# Minibinder variants against a Pseudomonas DUF3077 protein

The target is a DUF3077 domain-containing protein from Pseudomonas, or possibly one domain of it.

Target sequence: MMGQATTIQNRFCAFAGDTKEMPLFSVNAGVPADSALESASCLLYTVQRMLTSAADGKGMDEVQSSAILILVDQAKAALDAAWEGIDDAKGLLLTAQAEE

Starting binder: MTEEERLVDEFMDKSIEKLEKLLKDLSEGKDKEESIQKAKDSIIEHLNKFLKEKEGVISERSRKKVIIYVNFFLNLADSL

Predicted structure:
Amino acid sequence: MMGQATTIQNRFCAFAGDTKEMPLFSVNAGVPADSALESASCLLYTVQRMLTSAADGKGMDEVQSSAILILVDQAKAALDAAWEGIDDAKGLLLTAQAEE
Amino acid sequence: MTEEERLVDEFMDKSIEKLEKLLKDLSEGKDKEESIQKAKDSIIEHLNKFLKEKEGVISERSRKKVIIYVNFFLNLADSL
Repeated sequence: MMGQATTIQNRFCAFAGDTKEMPLFSVNAGVPADSALESASCLLYTVQRMLTSAADGKGMDEVQSSAILILVDQAKAALDAAWEGIDDAKGLLLTAQAEE
Repeated sequence: MTEEERLVDEFMDKSIEKLEKLLKDLSEGKDKEESIQKAKDSIIEHLNKFLKEKEGVISERSRKKVIIYVNFFLNLADSL
């Protein structure tokens, strides 16, 4: 039953891009990086709220720590993807300007 | 802060409350599969209600933001 894991990942990637299964780095320079940065911001905001609750006297157990680790890993992946997309777009822009 | 930004922030705050409830239920030893399913149903209902009520009020960017966040919520719930 490995198809479910692949389908979930494909659905997430397609949902984060446009509706036509767009690769994150294949459209114009700003779009996939912009979406990735927004995703990272949302995930980090969630971490901030959870840590604020912990600091406000609720404490933190193993379940909460595991959830925060997952959120941070997802946010870092989104940031790394945005960085790579920005670097790729800058290379394409510089090449296009040189060929005018 | 714009009205659109306030509405999205309110959606996010309520979504985080649902995540915190799920984590609390799991920490208290409640049935894992049942707790996860209840949280997933709750966040989906929350998303669908927001998208319907705010149609035409929020930008496509804000719409994508809340949908993406709910997908992260669902993935997190399945990973616990």

All structures and binding outcomes here are computed rather than measured, with designs ranked by a model's score for the interface.

## 1. Phe72Gln

Q: The starting binder has no reliably modelled position on the target. What does Phe72Gln, in its helix 3, do?

A: The variant is superior by the score and becomes the working design. Gln72 hydrogen-bonds to the backbone of target Ser39 and rests against Cys42 and Leu43. Its amide probably supplies an anchor that phenylalanine cannot.

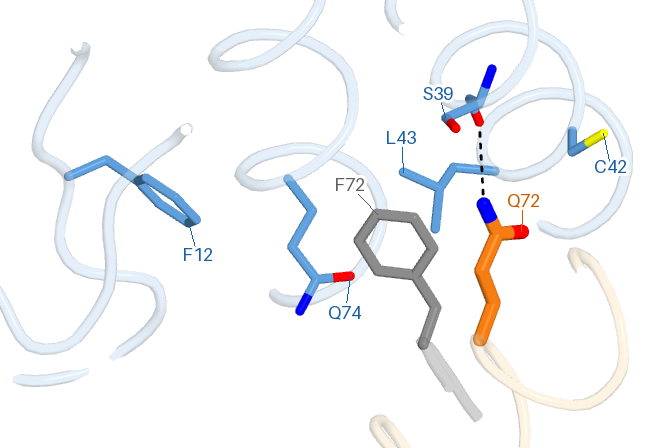
Phe72Gln, with the old side chain gray, the new one orange, and target residues including Ser39, Cys42 and Leu43 blue. These views use one predicted model apiece and draw its polar contacts as dashes; the text goes by what most predictions agree on, which may be fewer bonds.

## 2. Leu26Ser

Q: Binder Leu26, in helix 1, grazes target Val63. How does Leu26Ser fare?

A: It is far inferior by the score and is dropped. The model can no longer place the binder reliably. So light a contact hardly explains this, though leucine may also support the binder's own fold.

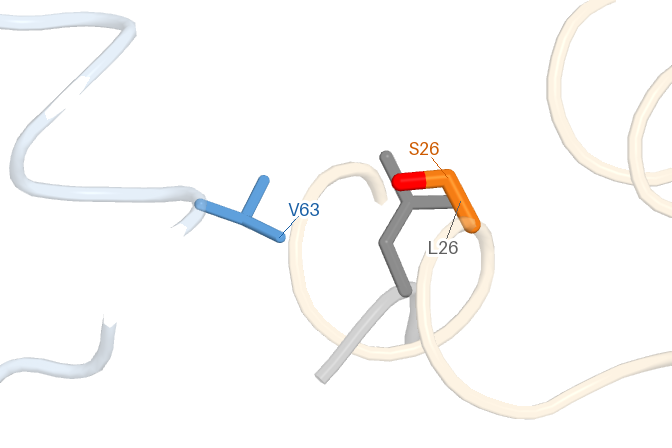
Leu26Ser beside target Val63.

## 3. Lys65Arg and Gln72Leu

Q: In helix 3, Lys65 brushes target Glu38 and Cys42, while binder Gln72 bonds to the target backbone. What follows from Lys65Arg with Gln72Leu?

A: By the score the pair is inferior, so neither is kept. Arg65 forms a salt bridge with target Glu38, and Leu72 lies against target Ser39 and Leu43 without a hydrogen bond. Losing that bond may outweigh the bridge, but this variant cannot separate the two effects.

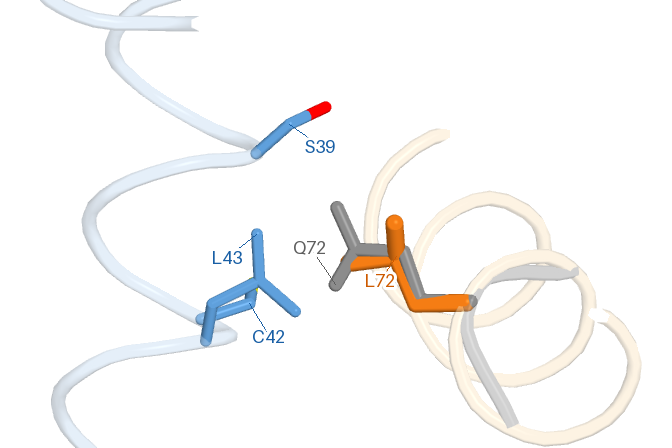
Gln72Leu with target Ser39, Cys42 and Leu43, the old binder overlaid on the new pose.

## 4. Leu76Met

Q: Leu76, in helix 3, nestles against target Ala67, Ile70 and Leu71. How does Leu76Met compare?

A: It is inferior by the score, and leucine stays. Met76 meets the same residues, while contacts elsewhere are both gained and lost. Branched leucine may fit this nonpolar patch better than a longer, more flexible chain.

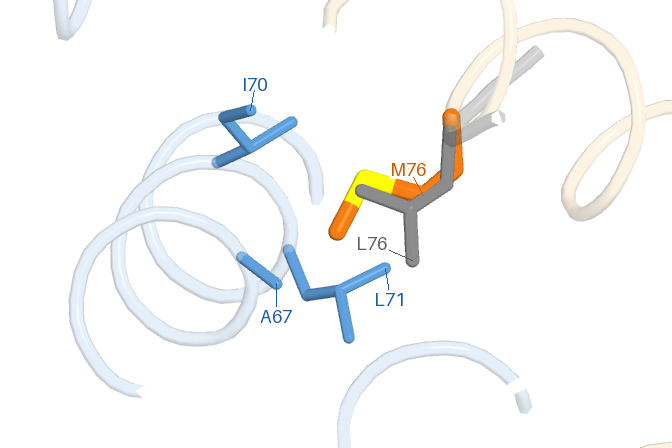
Leu76Met with target Ala67, Ile70 and Leu71.

## 5. Leu19Tyr

Q: Leu19, in helix 1, lightly contacts target Thr46 and Met50. What happens with Leu19Tyr?

A: The result is far inferior by the score and is set aside. No dependable pose emerges, perhaps because the bulky ring lacks room here.

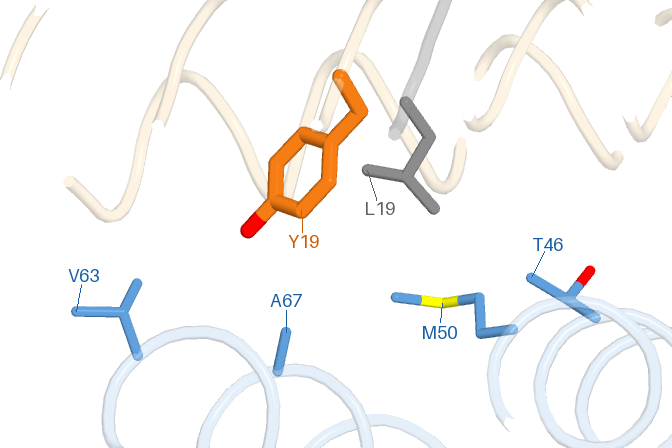
Leu19Tyr with target Thr46, Met50, Val63 and Ala67.

## 6. Phe73His

Q: Phe73, in helix 3, has no consistent contact with the target. Does Phe73His matter?

A: This variant is far superior by the score, and His73 joins Gln72 in the working design. His73 hydrogen-bonds to target Thr46, suggesting that a compact polar ring suits that hydroxyl. In helix 1, Asp13 gains a hydrogen bond to target Tyr45 and contact with Arg49, while binder Ile16 meets target Thr46. Similar helix 1 gains accompany variants 3 and 4, so the histidine's own bond is the likelier explanation.

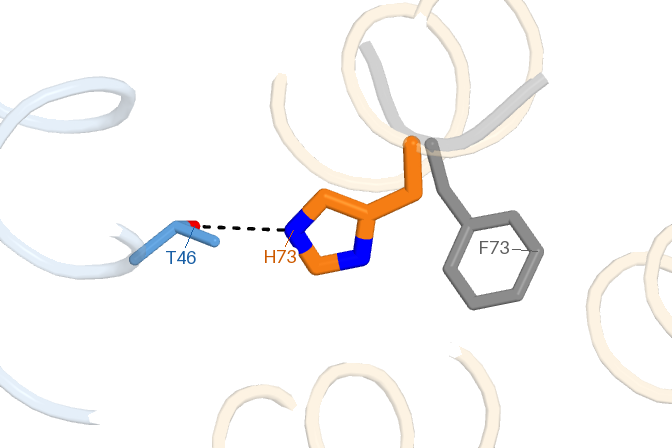
Phe73His beside target Thr46.

## 7. Glu17Arg and Leu80Glu

Q: Glu17, in helix 1, has no regular target partner, and Leu80, at the binder's tail, leans on target Ala67. What do Glu17Arg and Leu80Glu do together?

A: They are far inferior by the score, and both are discarded. The binder's placement becomes uncertain. A charge beside nonpolar target Ala67 is a plausible cause, although Arg17 could contribute.

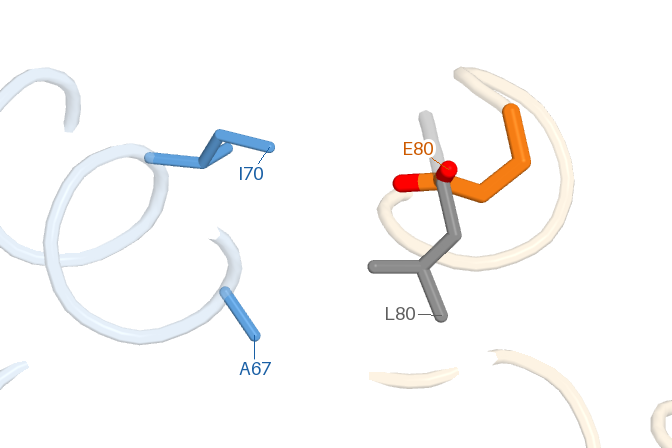
Leu80Glu with target Ala67 and Ile70.

## 8. Lys64Val and Lys65Ile

Q: In helix 3, Lys64 skims target Ser35, and Lys65 skims target Glu38 and Cys42. What comes of Lys64Val with Lys65Ile?

A: The score is about level, and the working design stands. Val64 makes no lasting target contact, and Ile65 only just reaches target Glu38. Neither lysine seems essential.

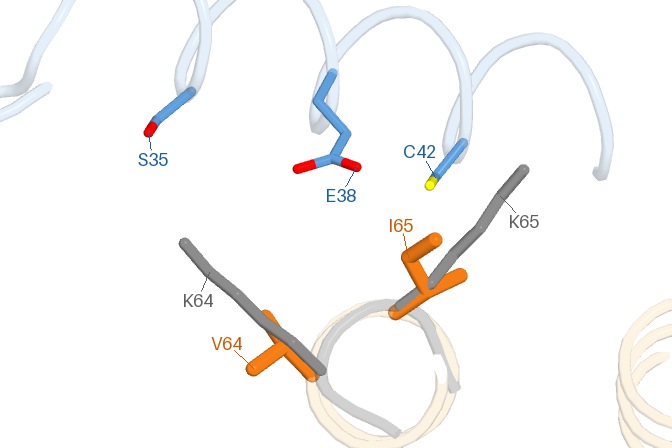
Lys64Val and Lys65Ile with target Ser35, Glu38 and Cys42.

## 9. Gln72Leu and Leu76Val

Q: Binder Gln72 now bonds to the backbone of target Ser39 and Leu43, and binder Leu76 covers target Ala67, Ile70 and Leu71. How does Gln72Leu with Leu76Val rank?

A: It ranks far inferior by the score and is not kept. Leu72 makes neither hydrogen bond, and the shorter Val76 reaches only target Leu71. Both losses plausibly count, though their shares are unknown.

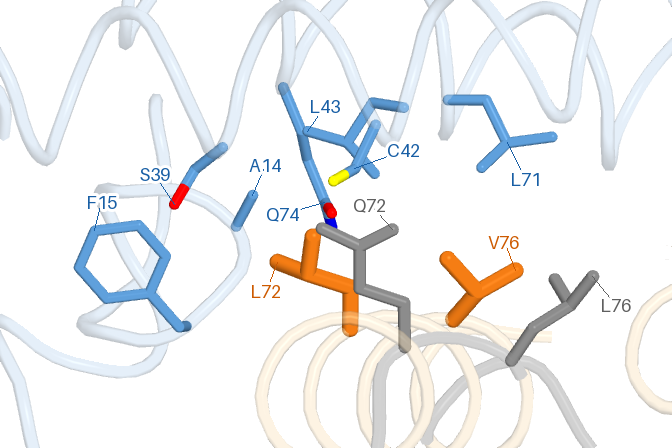
Gln72Leu and Leu76Val with target residues including Ser39, Cys42, Leu43 and Leu71.

## 10. Glu20Ser and Leu80Lys

Q: Glu20, in helix 1, hydrogen-bonds to target Ser53, while binder Leu80 touches target Ala67. What is the effect of Glu20Ser with Leu80Lys?

A: By the score the variant is far inferior, and it is dropped. The model finds no trustworthy pose. Serine may be too short to reach target Ser53, and position 80 again carries a charge, so either mutation could be responsible.

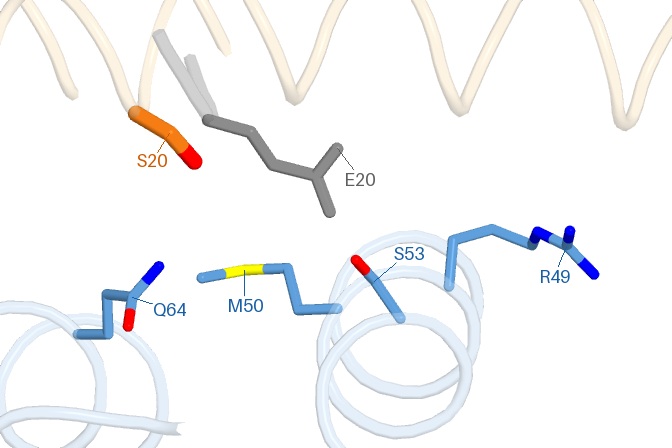
Glu20Ser with target Arg49, Met50, Ser53 and Gln64.

## 11. Gln72Leu

Q: Besides its backbone bonds, binder Gln72 presses against target Cys42 and Leu43. What does Gln72Leu do alone?

A: It is inferior by the score, so glutamine remains. Leu72 contacts target Ser39 and Leu43 but cannot hydrogen-bond through its side chain, which suggests that the amide matters. The larger drop in variant 9 implies an added cost from Leu76Val.

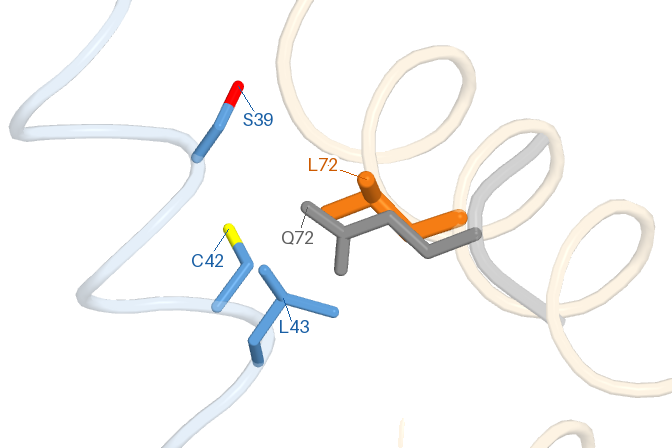
Gln72Leu with target Ser39, Cys42 and Leu43.

## 12. His73Leu

Q: Binder His73 hydrogen-bonds to target Thr46. How does His73Leu perform?

A: Leucine proves inferior by the score and is not adopted. It merely grazes target Thr46, and binder Leu19 loses contact with target Met50. The missing hydrogen bond is the likely cost.

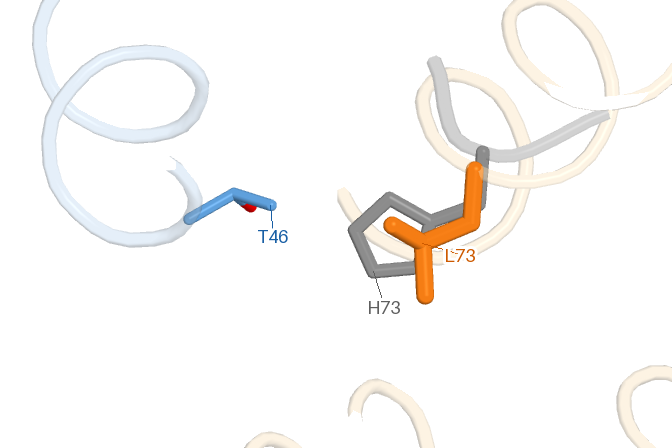
His73Leu beside target Thr46.

## 13. His73Tyr

Q: What about His73Tyr, at the same position facing target Thr46?

A: This is also inferior by the score, and histidine stays. Tyr73 has no stable target contact, and binder Asp13 and Ile16 lose contacts around target Tyr45. Tyrosine can hydrogen-bond, but its hydroxyl probably sits too far out for this site.

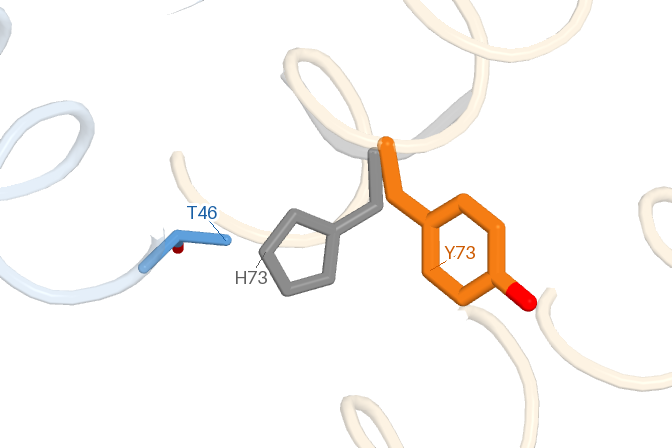
His73Tyr beside target Thr46.

## 14. Lys24Asp and Tyr69Phe

Q: Lys24, in helix 1, has no persistent target contact, and Tyr69, in helix 3, lies against target Cys42 and Tyr45. What do Lys24Asp and Tyr69Phe bring?

A: The pair is superior by the score, and both enter the working design. Asp24 forms a salt bridge with target Lys58, while Phe69 keeps the old ring's partners. Binder Leu19 and Ile68 lose some packing. Reversing the charge near a target lysine is a plausible reason for the gain, but neither mutation is tested alone.

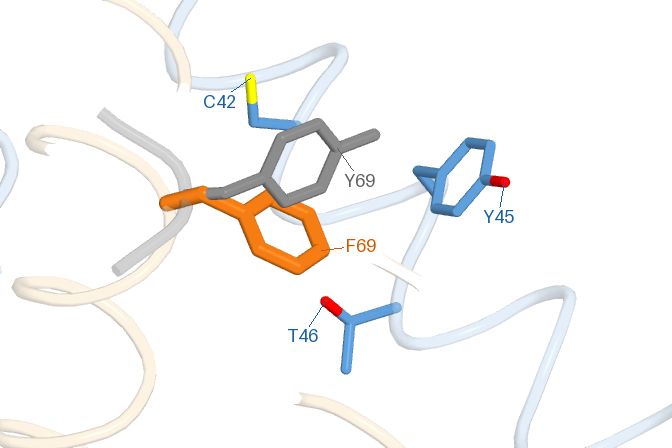
Tyr69Phe with target Cys42, Tyr45 and Thr46.

## 15. Phe69Met

Q: Binder Phe69 rests on target Cys42 and Tyr45. Does Phe69Met change the ranking?

A: The two are roughly equal by the score, and phenylalanine is retained. Met69 touches the same residues, and binder Ile68 regains contact with target Cys42. Nonpolar bulk appears sufficient here, even without a ring.

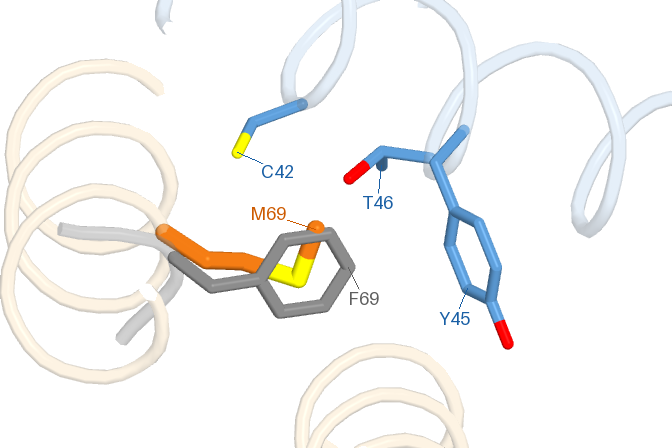
Phe69Met with target Cys42, Tyr45 and Thr46.

## 16. Asp9Gly and Asn71Phe

Q: Asp9, in helix 1, brushes target Tyr45, and Asn71, in helix 3, has no settled target partner. What results from Asp9Gly with Asn71Phe?

A: The score is essentially unchanged, and neither is carried forward. Gly9 still brushes target Tyr45, and Phe71 finds no regular partner, so both positions seem peripheral. Binder Gln72 loses its contact with target Cys42 and its bond to Leu43, hinting that its bond to target Ser39 may suffice.

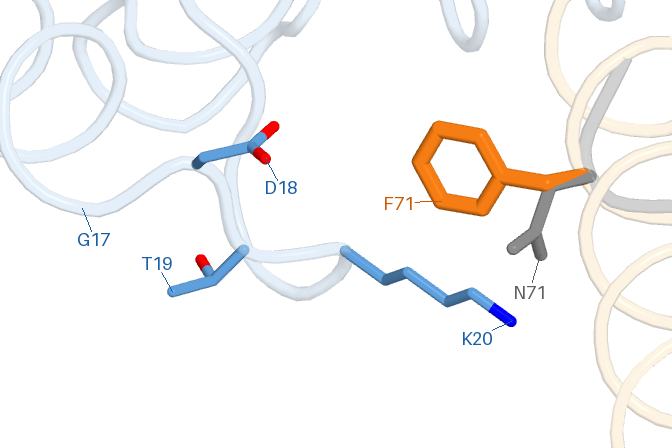
Asn71Phe with target Gly17, Asp18, Thr19 and Lys20.

## The best design and what the target favors

Variant 14 is the best overall, carrying Lys24Asp, Tyr69Phe, Phe72Gln and Phe73His. It is far superior to the start by the score, and its interface is confidently predicted.

Final binder: MTEEERLVDEFMDKSIEKLEKLLDDLSEGKDKEESIQKAKDSIIEHLNKFLKEKEGVISERSRKKVIIFVNQHLNLADSL

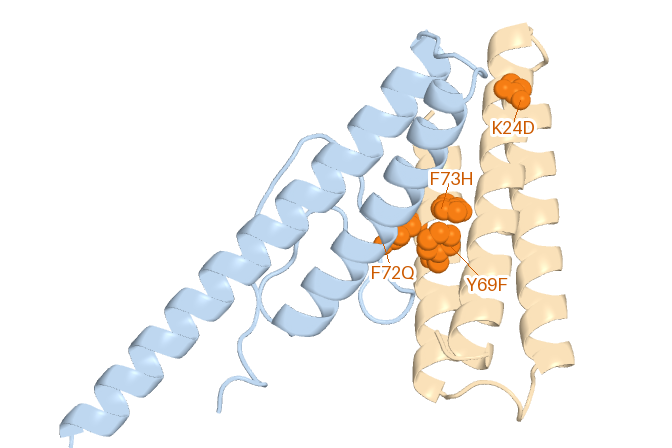
The final complex, with the target pale blue, the binder pale orange and side chains that differ from the start as orange spheres.

On binder helix 3, the predictions favor well-placed polar groups amid nonpolar packing. The clearest cases are glutamine at 72, bonding to the target backbone, and histidine at 73, bonding to target Thr46. Position 76 favors leucine against target Ala67, Ile70 and Leu71, while position 69 accepts phenylalanine or methionine against target Cys42 and Tyr45.

On helix 1, the favored design sets nonpolar Met12 and Ile16 against target Tyr45, and binder Leu23 and Leu26 against target Val63. Binder Asp13, Glu20, Asp24 and Ser27 make polar links to target Tyr45, Ser53, Lys58 and Asp61 respectively, though none of these links is tested in isolation.

The predictions disfavor leucine or phenylalanine at binder positions 72 and 73, tyrosine at 19 or 73, serine at 26, and methionine or valine at 76. A charge at 80 and serine at 20 also look risky, although that evidence comes only from paired mutations.